Engineer: The starting design is an 86-residue minibinder against bacterial gluconokinase.

Target: MIVIVCGVSGTGKSTIGKMLADALALPFYDADDFHPKANVQKMQSGKPLNDEDRQPWLLDLATQLANWERKEGAVLACSALKAAYRETLAAKCASPIEWIILHGSKALLTERLGARKDHFFEPKLLESQLNTLELPDNVSVVDIQPPPEDIVQSIVARLTNS

Starting binder: QLPAYALYLRYLFRKIARARTRSEFRYYQRSFLRVMRKRKGAPKEKKAQALVDALEAAKRAGRGGGFRLSSSSYREARKAFLRLLQ

Modelled complex:
Amino acid sequence: MIVIVCGVSGTGKSTIGKMLADALALPFYDADDFHPKANVQKMQSGKPLNDEDRQPWLLDLATQLANWERKEGAVLACSALKAAYRETLAAKCASPIEWIILHGSKALLTERLGARKDHFFEPKLLESQLNTLELPDNVSVVDIQPPPEDIVQSIVARLTNS
Amino acid sequence: QLPAYALYLRYLFRKIARARTRSEFRYYQRSFLRVMRKRKGAPKEKKAQALVDALEAAKRAGRGGGFRLSSSSYREARKAFLRLLQ
Repeated sequence: MIVIVCGVSGTGKSTIGKMLADALALPFYDADDFHPKANVQKMQSGKPLNDEDRQPWLLDLATQLANWERKEGAVLACSALKAAYRETLAAKCASPIEWIILHGSKALLTERLGARKDHFFEPKLLESQLNTLELPDNVSVVDIQPPPEDIVQSIVARLTNS
Repeated sequence: QLPAYALYLRYLFRKIARARTRSEFRYYQRSFLRVMRKRKGAPKEKKAQALVDALEAAKRAGRGGGFRLSSSSYREARKAFLRLLQ
């Protein structure tokens, strides 16, 4: 089983992803740890990545996801905001990926991001991410208003009822 | 309401019971034993291994070599599974 936990900044992808991986006894990975050095350096210089920069990163993750699927599975935290990125990530897996799109109101995300002690919150960055987000047509979307434990419970219930 | 890991164990048990090939059975068995060890510890995992071995034996004894479980064997296996969750 491959599960990818997606969403904009402030949705709790890593927190929910780690808790979900614990409940499923699967390894947890963060897509941001897989960037090539060139991407890390570009982001550290304050420059945004373009799709040309993302392509080798997404292709490496697609290879890793297929390898993890053959072993015991995995939970991956990856924003994966565009449908094209999700298609690239899924391209090498034998079975359909279990997509979990964490989503909440702009007000809730603003509150959560504004409360973080070690982060500088940029409202325009959140709005840019929300404008980039392409929600799928299916029932993959999960509301983040409940406590994390209840979110994980609802995800597992969804994964186990089909 | 069952905790998340118990919902997942129930799902895995159903997948093991419904498996039509030894390859499929072993795939779900690995996850079932891994979750059982993590959540219930090594003594419960050992009992879970015994349940899985009994399920495999019952499925291999299935008519026509179909790797299938009878309704009565499923009911007995389900009782044993529910005891593991306690």

How does it sit?

Analyst: All structures here are models, and every outcome is a prediction from the modeled interface, not a measurement. The binder's first helix lays Ala4, Leu7, Tyr8 and Tyr11 against target Val156, Ala157, Leu24 and Thr160, respectively. Its second helix covers target Ala25 and forms salt bridges, from Arg34 to target Glu72 and from Lys38 and Arg39 to target Asp22. This design is the incumbent until a mutant improves on it.

Engineer: What happens with Leu7His, where the leucine rests on target Ala157?

Analyst: The replacement is predicted to be very harmful, and the binder has no reliable placement. A polar ring probably suits this nonpolar contact poorly.

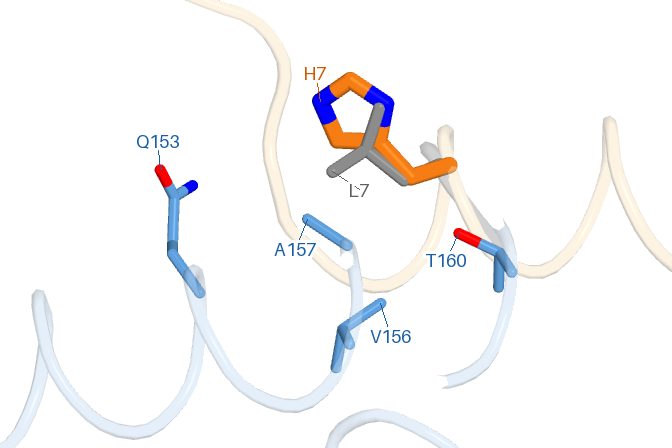
Leu7His near target Gln153, Val156, Ala157 and Thr160, with the old side chain gray, the new one orange and target residues blue. Throughout, dashed lines are the polar contacts of just the one model drawn; the discussion ignores those that don't recur across predictions.

Engineer: Binder Tyr27 hydrogen-bonds to the backbone of target Met1. What about Tyr27Lys?

Analyst: That is computed to be favorable, and it becomes the incumbent. Lys27 finds no lasting partner, while binder Tyr5 gains contact with target Ala23 and binder Ala4 loses its backbone hydrogen bond to target Gln153. These contacts do not clearly explain the gain.

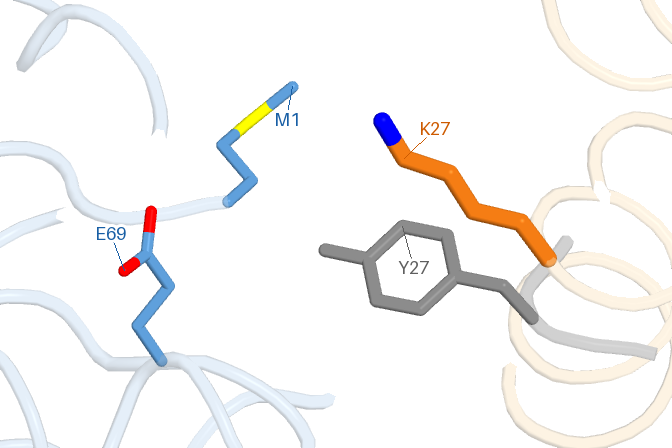
Tyr27Lys with target Met1 and Glu69.

Engineer: And Arg39His? The arginine lies against target Asp22, bonding to its backbone and pairing with its charge.

Analyst: It is predicted to be very helpful and is carried forward. His39 keeps the packing and backbone bond without the salt bridge, and binder Tyr8 reaches target Met1. A compact hydrogen-bond donor may fit here better than a long, charged one.

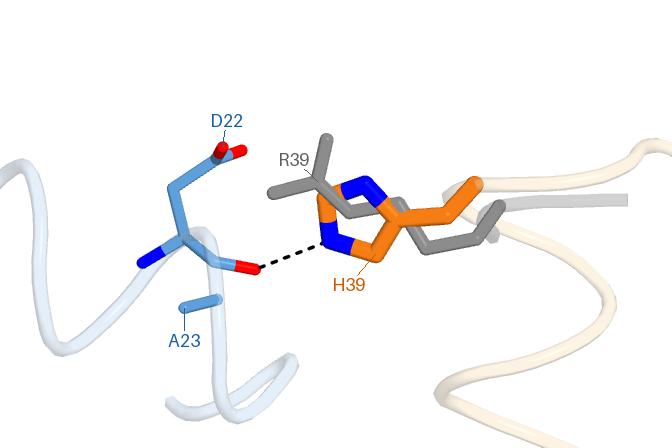
Arg39His beside target Asp22 and Ala23.

Engineer: How does Tyr11Gln/Lys15Arg/Tyr28Phe/Ser31Arg fare? Of these, only Tyr11 has a steady contact, with target Thr160.

Analyst: The mutant is computed to be favorable and takes over as incumbent. Gln11 packs against target Val156 and hydrogen-bonds to its backbone and to target Asn161. Arg15 bonds to the target backbone at Thr160, Arg31 does so at Asn161 and Ser162, and Phe28 rests on target Asn161. Binder Lys27 now bonds to target Ser162, and binder Tyr8 meets target Leu159. Long donors plausibly suit the exposed carbonyls of the target's tail, though no single replacement can take the credit.

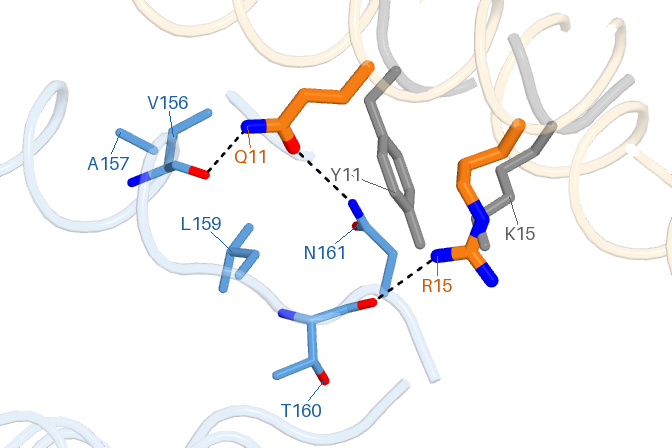
Tyr11Gln and Lys15Arg with target Val156, Leu159, Thr160 and Asn161.

Engineer: Consider Tyr5Arg/Phe28Tyr/Arg31Ile/Arg34Gln. Tyr5 touches target Ala23, Phe28 and Arg31 hold the tail, and Arg34 engages target Leu24, Ala25 and Glu72.

Analyst: This set is computed to be strongly unfavorable. The binder shifts, bringing Arg5 to target Ser162 and Tyr28 to target Ala25. Ile31 only grazes the target, and Gln34 has no stable contact. Losing the arginines at 31 and 34 may unseat the second helix, but the effects are entangled.

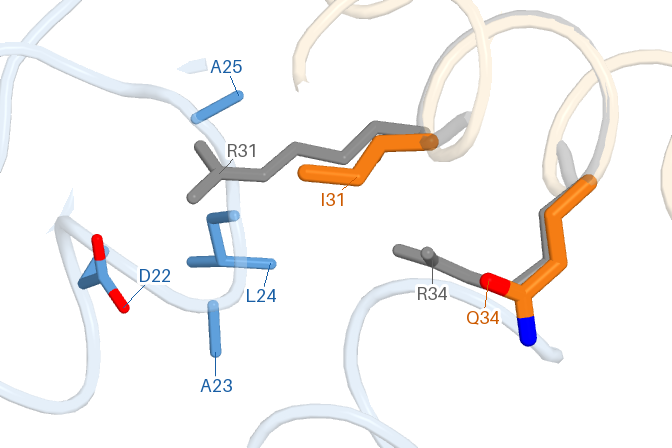
Arg34Gln and Arg31Ile near target Asp22 through Ala25, with the old binder laid onto the new pose.

Engineer: What does His39Met do to the position that packs and bonds at target Asp22?

Analyst: It is predicted to be very harmful, so His39 stays. Met39 lies on target Ala25 in a shifted pose, and binder Leu2 loses its bond to target Gln153. Unlike arginine and histidine, methionine has no side-chain donor for the Asp22 backbone, which may explain the slip.

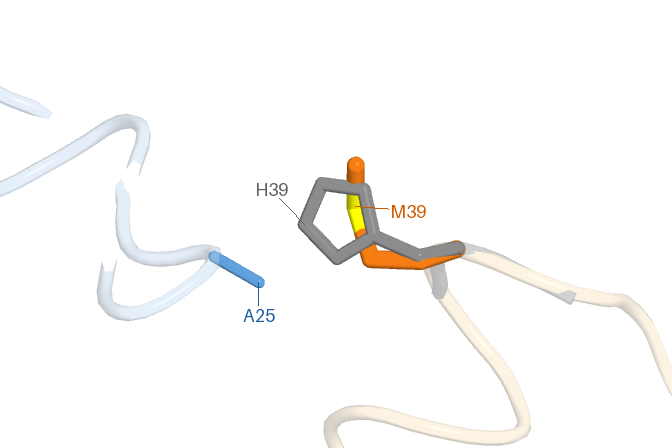
His39Met near target Ala25, with the old binder superposed on the new pose.

Engineer: Binder Leu2 bonds to target Gln153 through its own backbone. How about Leu2Ala?

Analyst: Alanine is computed to be unfavorable. The backbone bond survives, but binder Tyr8 leaves target Leu159. The leucine side chain may help position the first helix indirectly.

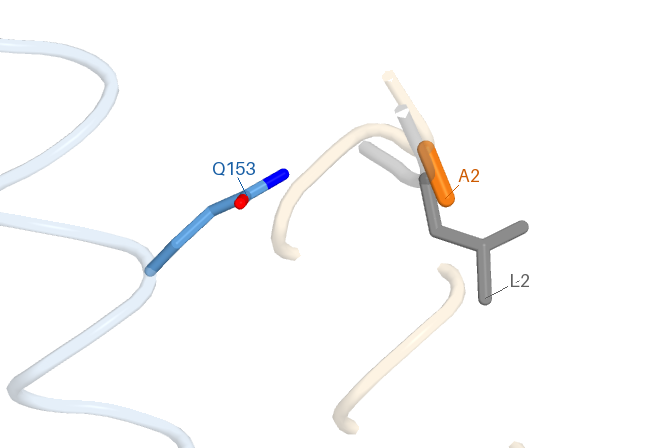
Leu2Ala beside target Gln153.

Engineer: And Leu2Met, at that same contact with target Gln153?

Analyst: This is predicted to be harmful, and Leu2 remains. The backbone bond again persists, while binder Tyr8 loses target Leu159 and binder Gln11 loses its bond to target Asn161. With both a small and a long nonpolar residue falling short, leucine's branched shape may be what matters.

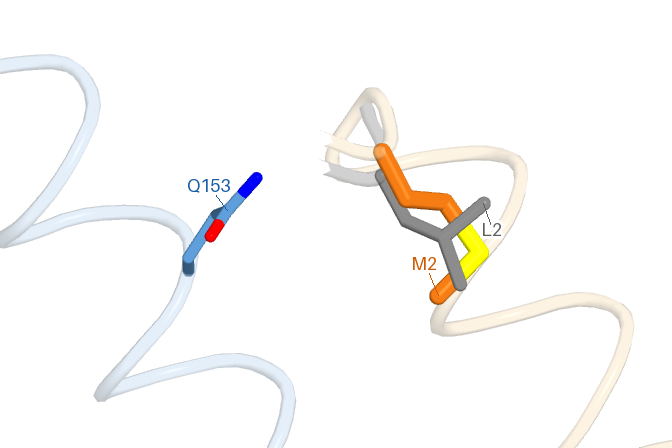
Leu2Met beside target Gln153.

Engineer: Binder Arg34 bonds to the target backbone at Leu24 and Ala25 and pairs with target Glu72. What comes of Arg34Trp?

Analyst: The replacement is computed to be highly unfavorable, leaving no trustworthy pose. A rigid, neutral indole presumably cannot supply both the charge pairing and the backbone bonds of a guanidinium group.

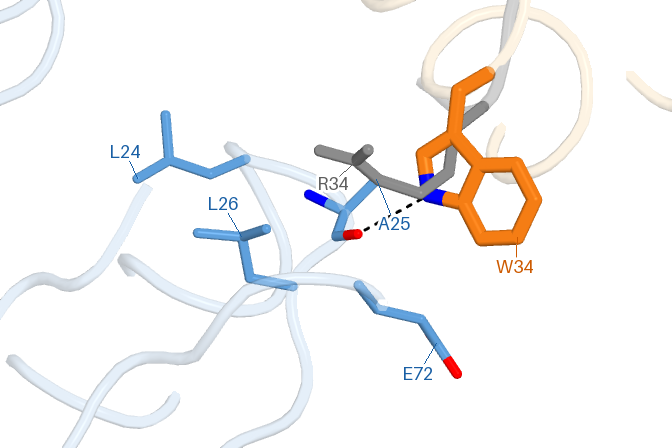
Arg34Trp with target Leu24, Ala25, Leu26 and Glu72.

Engineer: What about Lys79Ala, in the fourth helix, where the lysine has no steady target contact?

Analyst: It is predicted to be harmless but brings no gain, so the incumbent stands. Ala79 is also away from the target, which probably explains the indifference.

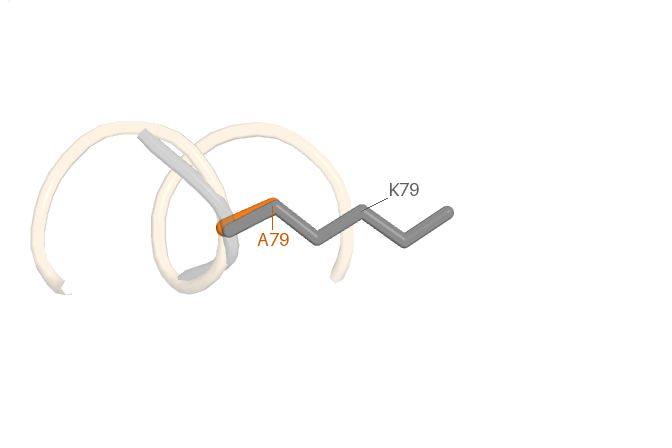
Lys79Ala, with no target residue close enough to draw.

Engineer: Take Pro3Ile/Ala4Gln/Arg15Gln/Lys38Gln. Pro3 has no regular partner, Ala4 brushes the target around Val152, Arg15 bonds to target Thr160, and Lys38 pairs with target Asp22.

Analyst: Together they are predicted to be very harmful. No dependable pose emerges. Gln4 might crowd a tight space while the other glutamines remove useful positive groups, but the blame cannot be divided.

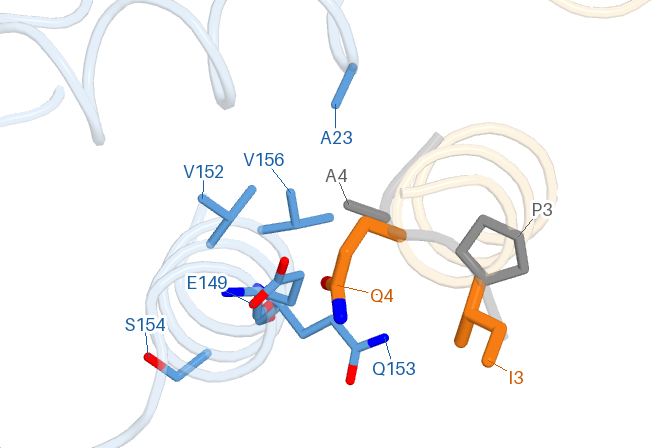
Ala4Gln and Pro3Ile near target Ala23, Val152, Gln153 and Val156, with the mutant laid onto the incumbent's pose.

Engineer: How does Arg34Met compare, given the arginine's links to target Leu24, Ala25 and Glu72?

Analyst: Methionine is computed to be strongly unfavorable. It touches target Glu72 but makes neither the salt bridge nor the backbone bonds. Alongside the tryptophan result, this suggests that the position needs arginine's charged, hydrogen-bonding tip more than bulk or flexibility.

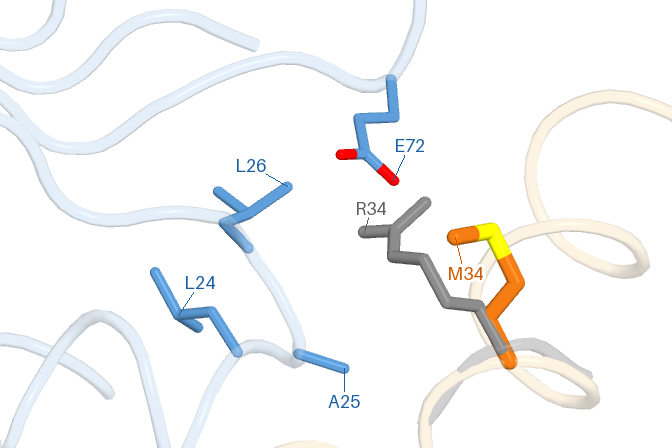
Arg34Met with target Leu24, Ala25, Leu26 and Glu72.

Engineer: Binder Lys47, in the third helix, has no lasting partner on the target. What does Lys47Gln do?

Analyst: The change is computed to be neutral and is not kept. Gln47 also stays clear of the target, so this charge seems to matter little.

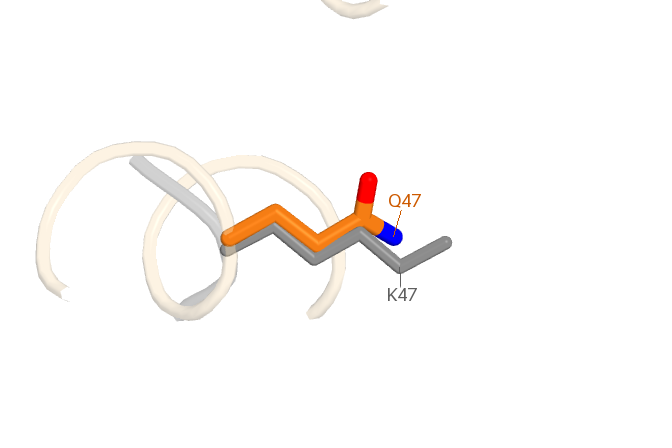
Lys47Gln, with no target residue within drawing range.

Engineer: And Tyr8Phe/Gln11Leu/Arg22Leu/Val52Ala? Tyr8 lies against target Leu24 and Leu159, Gln11 bonds to target Val156 and Asn161, and the others lack steady contacts.

Analyst: That combination is predicted to be very harmful. Phe8 sits on target Leu24 and Val156, and Leu11 on target Thr160, while binder Lys27 and Phe28 release the tail. Leucine cannot make glutamine's side-chain hydrogen bonds, a plausible cause that this mutant does not isolate.

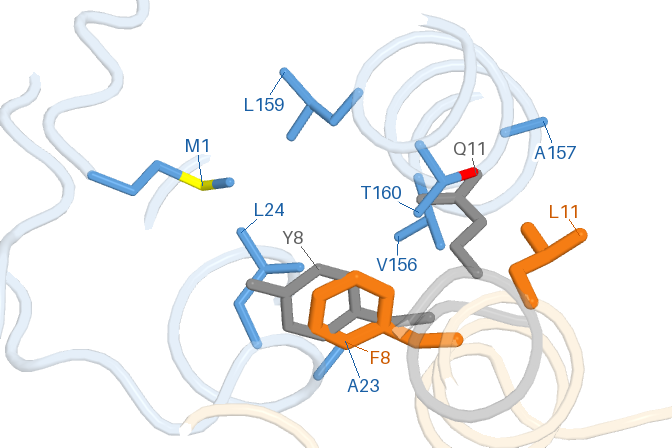
Tyr8Phe and Gln11Leu among target Leu24, Val156, Leu159 and Thr160.

Engineer: Binder Arg31 bonds to the backbone of target Asn161 and Ser162. What is the effect of Arg31Gln?

Analyst: It is computed to be highly unfavorable. Gln31 makes no sustained contact, and binder Gln11 moves from target Val156 to Thr160. Glutamine can donate hydrogen bonds too, so arginine's reach or charge is probably what holds the end of the target chain.

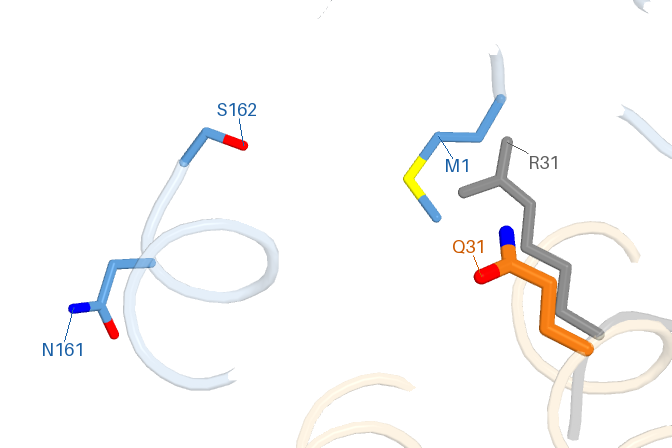
Arg31Gln with target Met1, Asn161 and Ser162.

Engineer: What about Arg31Ser/Pro43Glu/Lys47Glu/Gly62Ser? Only Arg31 engages the target, through those tail bonds.

Analyst: The mutant is predicted to be harmful. None of the new residues holds the target, and binder Gln11 loses target Val156. Removing Arg31 is the likely cause, although the contacts do not explain why the penalty is smaller than with glutamine.

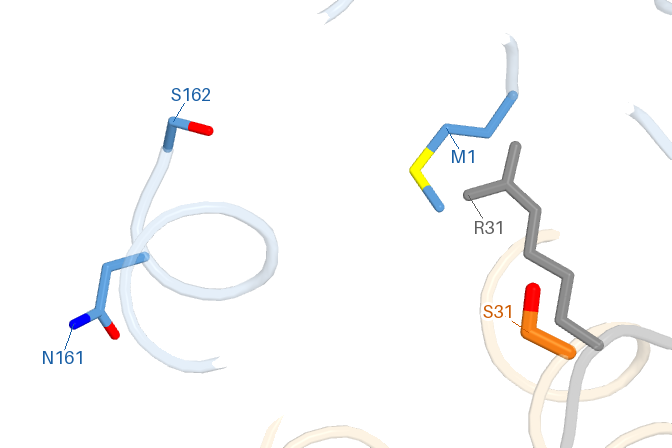
Arg31Ser with target Met1, Asn161 and Ser162.

Engineer: How does Leu2Ile/Ala4Leu/Arg31Phe/Val35Ile fare? Leu2 bonds to target Gln153, Ala4 skims the surface nearby, Arg31 holds the tail, and Val35 covers target Leu24 and Ala25.

Analyst: These replacements are computed to be strongly unfavorable, and the binder's placement becomes uncertain. Phenylalanine lacks arginine's donors, and the larger residues at 4 and 35 may crowd the interface. Any of the changes could contribute.

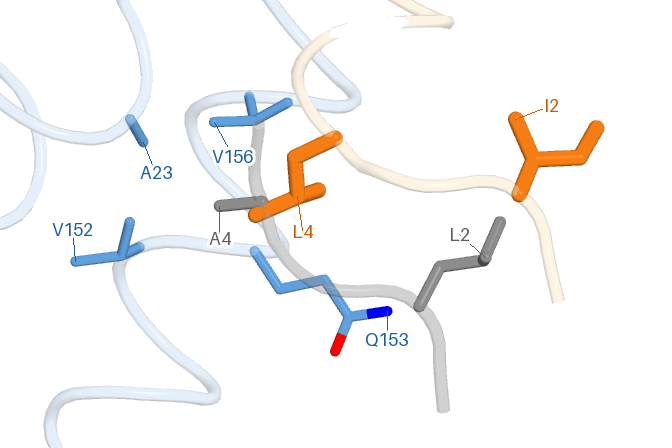
Ala4Leu and Leu2Ile near target Ala23, Val152, Gln153 and Val156.

Engineer: And Gln1Ile/Leu2Lys/Tyr5Trp/Leu7Ala? In the incumbent, Gln1 grazes target Gln153, Leu2 bonds to it, Leu7 leans on it, and Tyr5 touches target Ala23.

Analyst: This is predicted to be very harmful, with no convincing pose. Ala7 may leave a gap and Trp5 may be too bulky, but neither is examined alone.

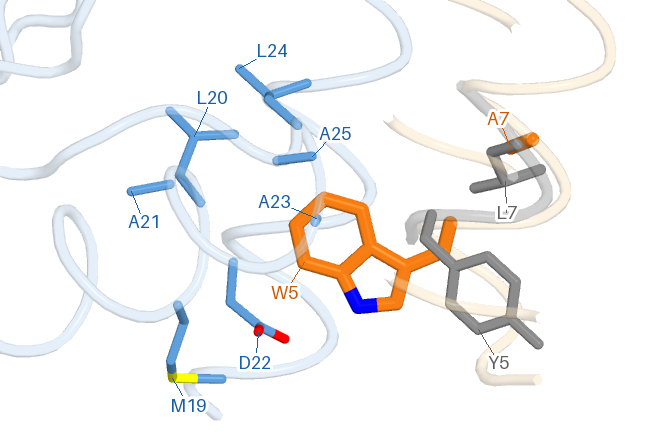
Tyr5Trp and Leu7Ala with target Met19 through Ala25, the mutant superposed on the incumbent's pose.

Engineer: Which design comes out best overall?

Analyst: The one carrying Tyr11Gln/Lys15Arg/Tyr27Lys/Tyr28Phe/Ser31Arg/Arg39His. It is computed to be far more favorable than the start, and its interface is modeled with confidence.

Final binder: QLPAYALYLRQLFRRIARARTRSEFRKFQRRFLRVMRKHKGAPKEKKAQALVDALEAAKRAGRGGGFRLSSSSYREARKAFLRLLQ

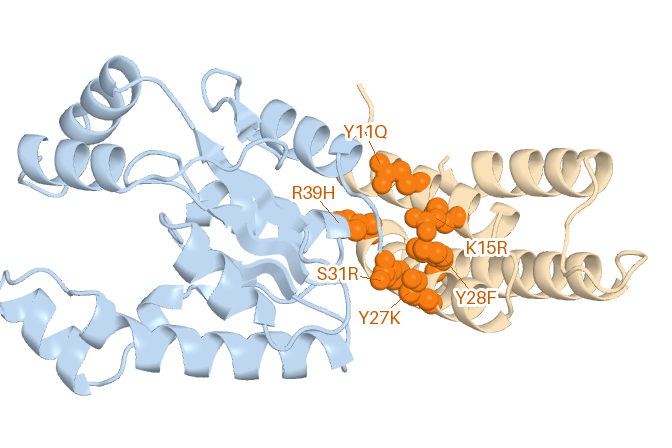
The whole final complex, with the target pale blue, the binder pale orange and side chains that differ from the start as orange spheres.

Engineer: What does this target want from a binder?

Analyst: The predictions favor two helices with a modest nonpolar patch flanked by hydrogen-bond donors. Binder Tyr5, Tyr8 and Val35 cover target Ala23 through Ala25, with Tyr8 extending to target Leu159. Leucines are preferred at binder positions 2 and 7, beside target Gln153.

Much of the polar contact is with the target's backbone. Arginine is favored at binder position 31 for the chain end, and at 34 for target Leu24, Ala25 and Glu72. At 39, histidine is preferred over arginine or methionine, next to the salt bridge from binder Lys38 to target Asp22. Binder Gln11, Arg15, Lys27 and Phe28 complete the hold on the tail, although their individual contributions to it are less certain.

The predictions argue against removing the donors at 31, 34 and 39 or putting histidine at 7. More tentatively, they disfavor extra bulk at 4 and a nonpolar residue at 11. Neutralizing the distant lysines at 47 or 79 offers no predicted gain.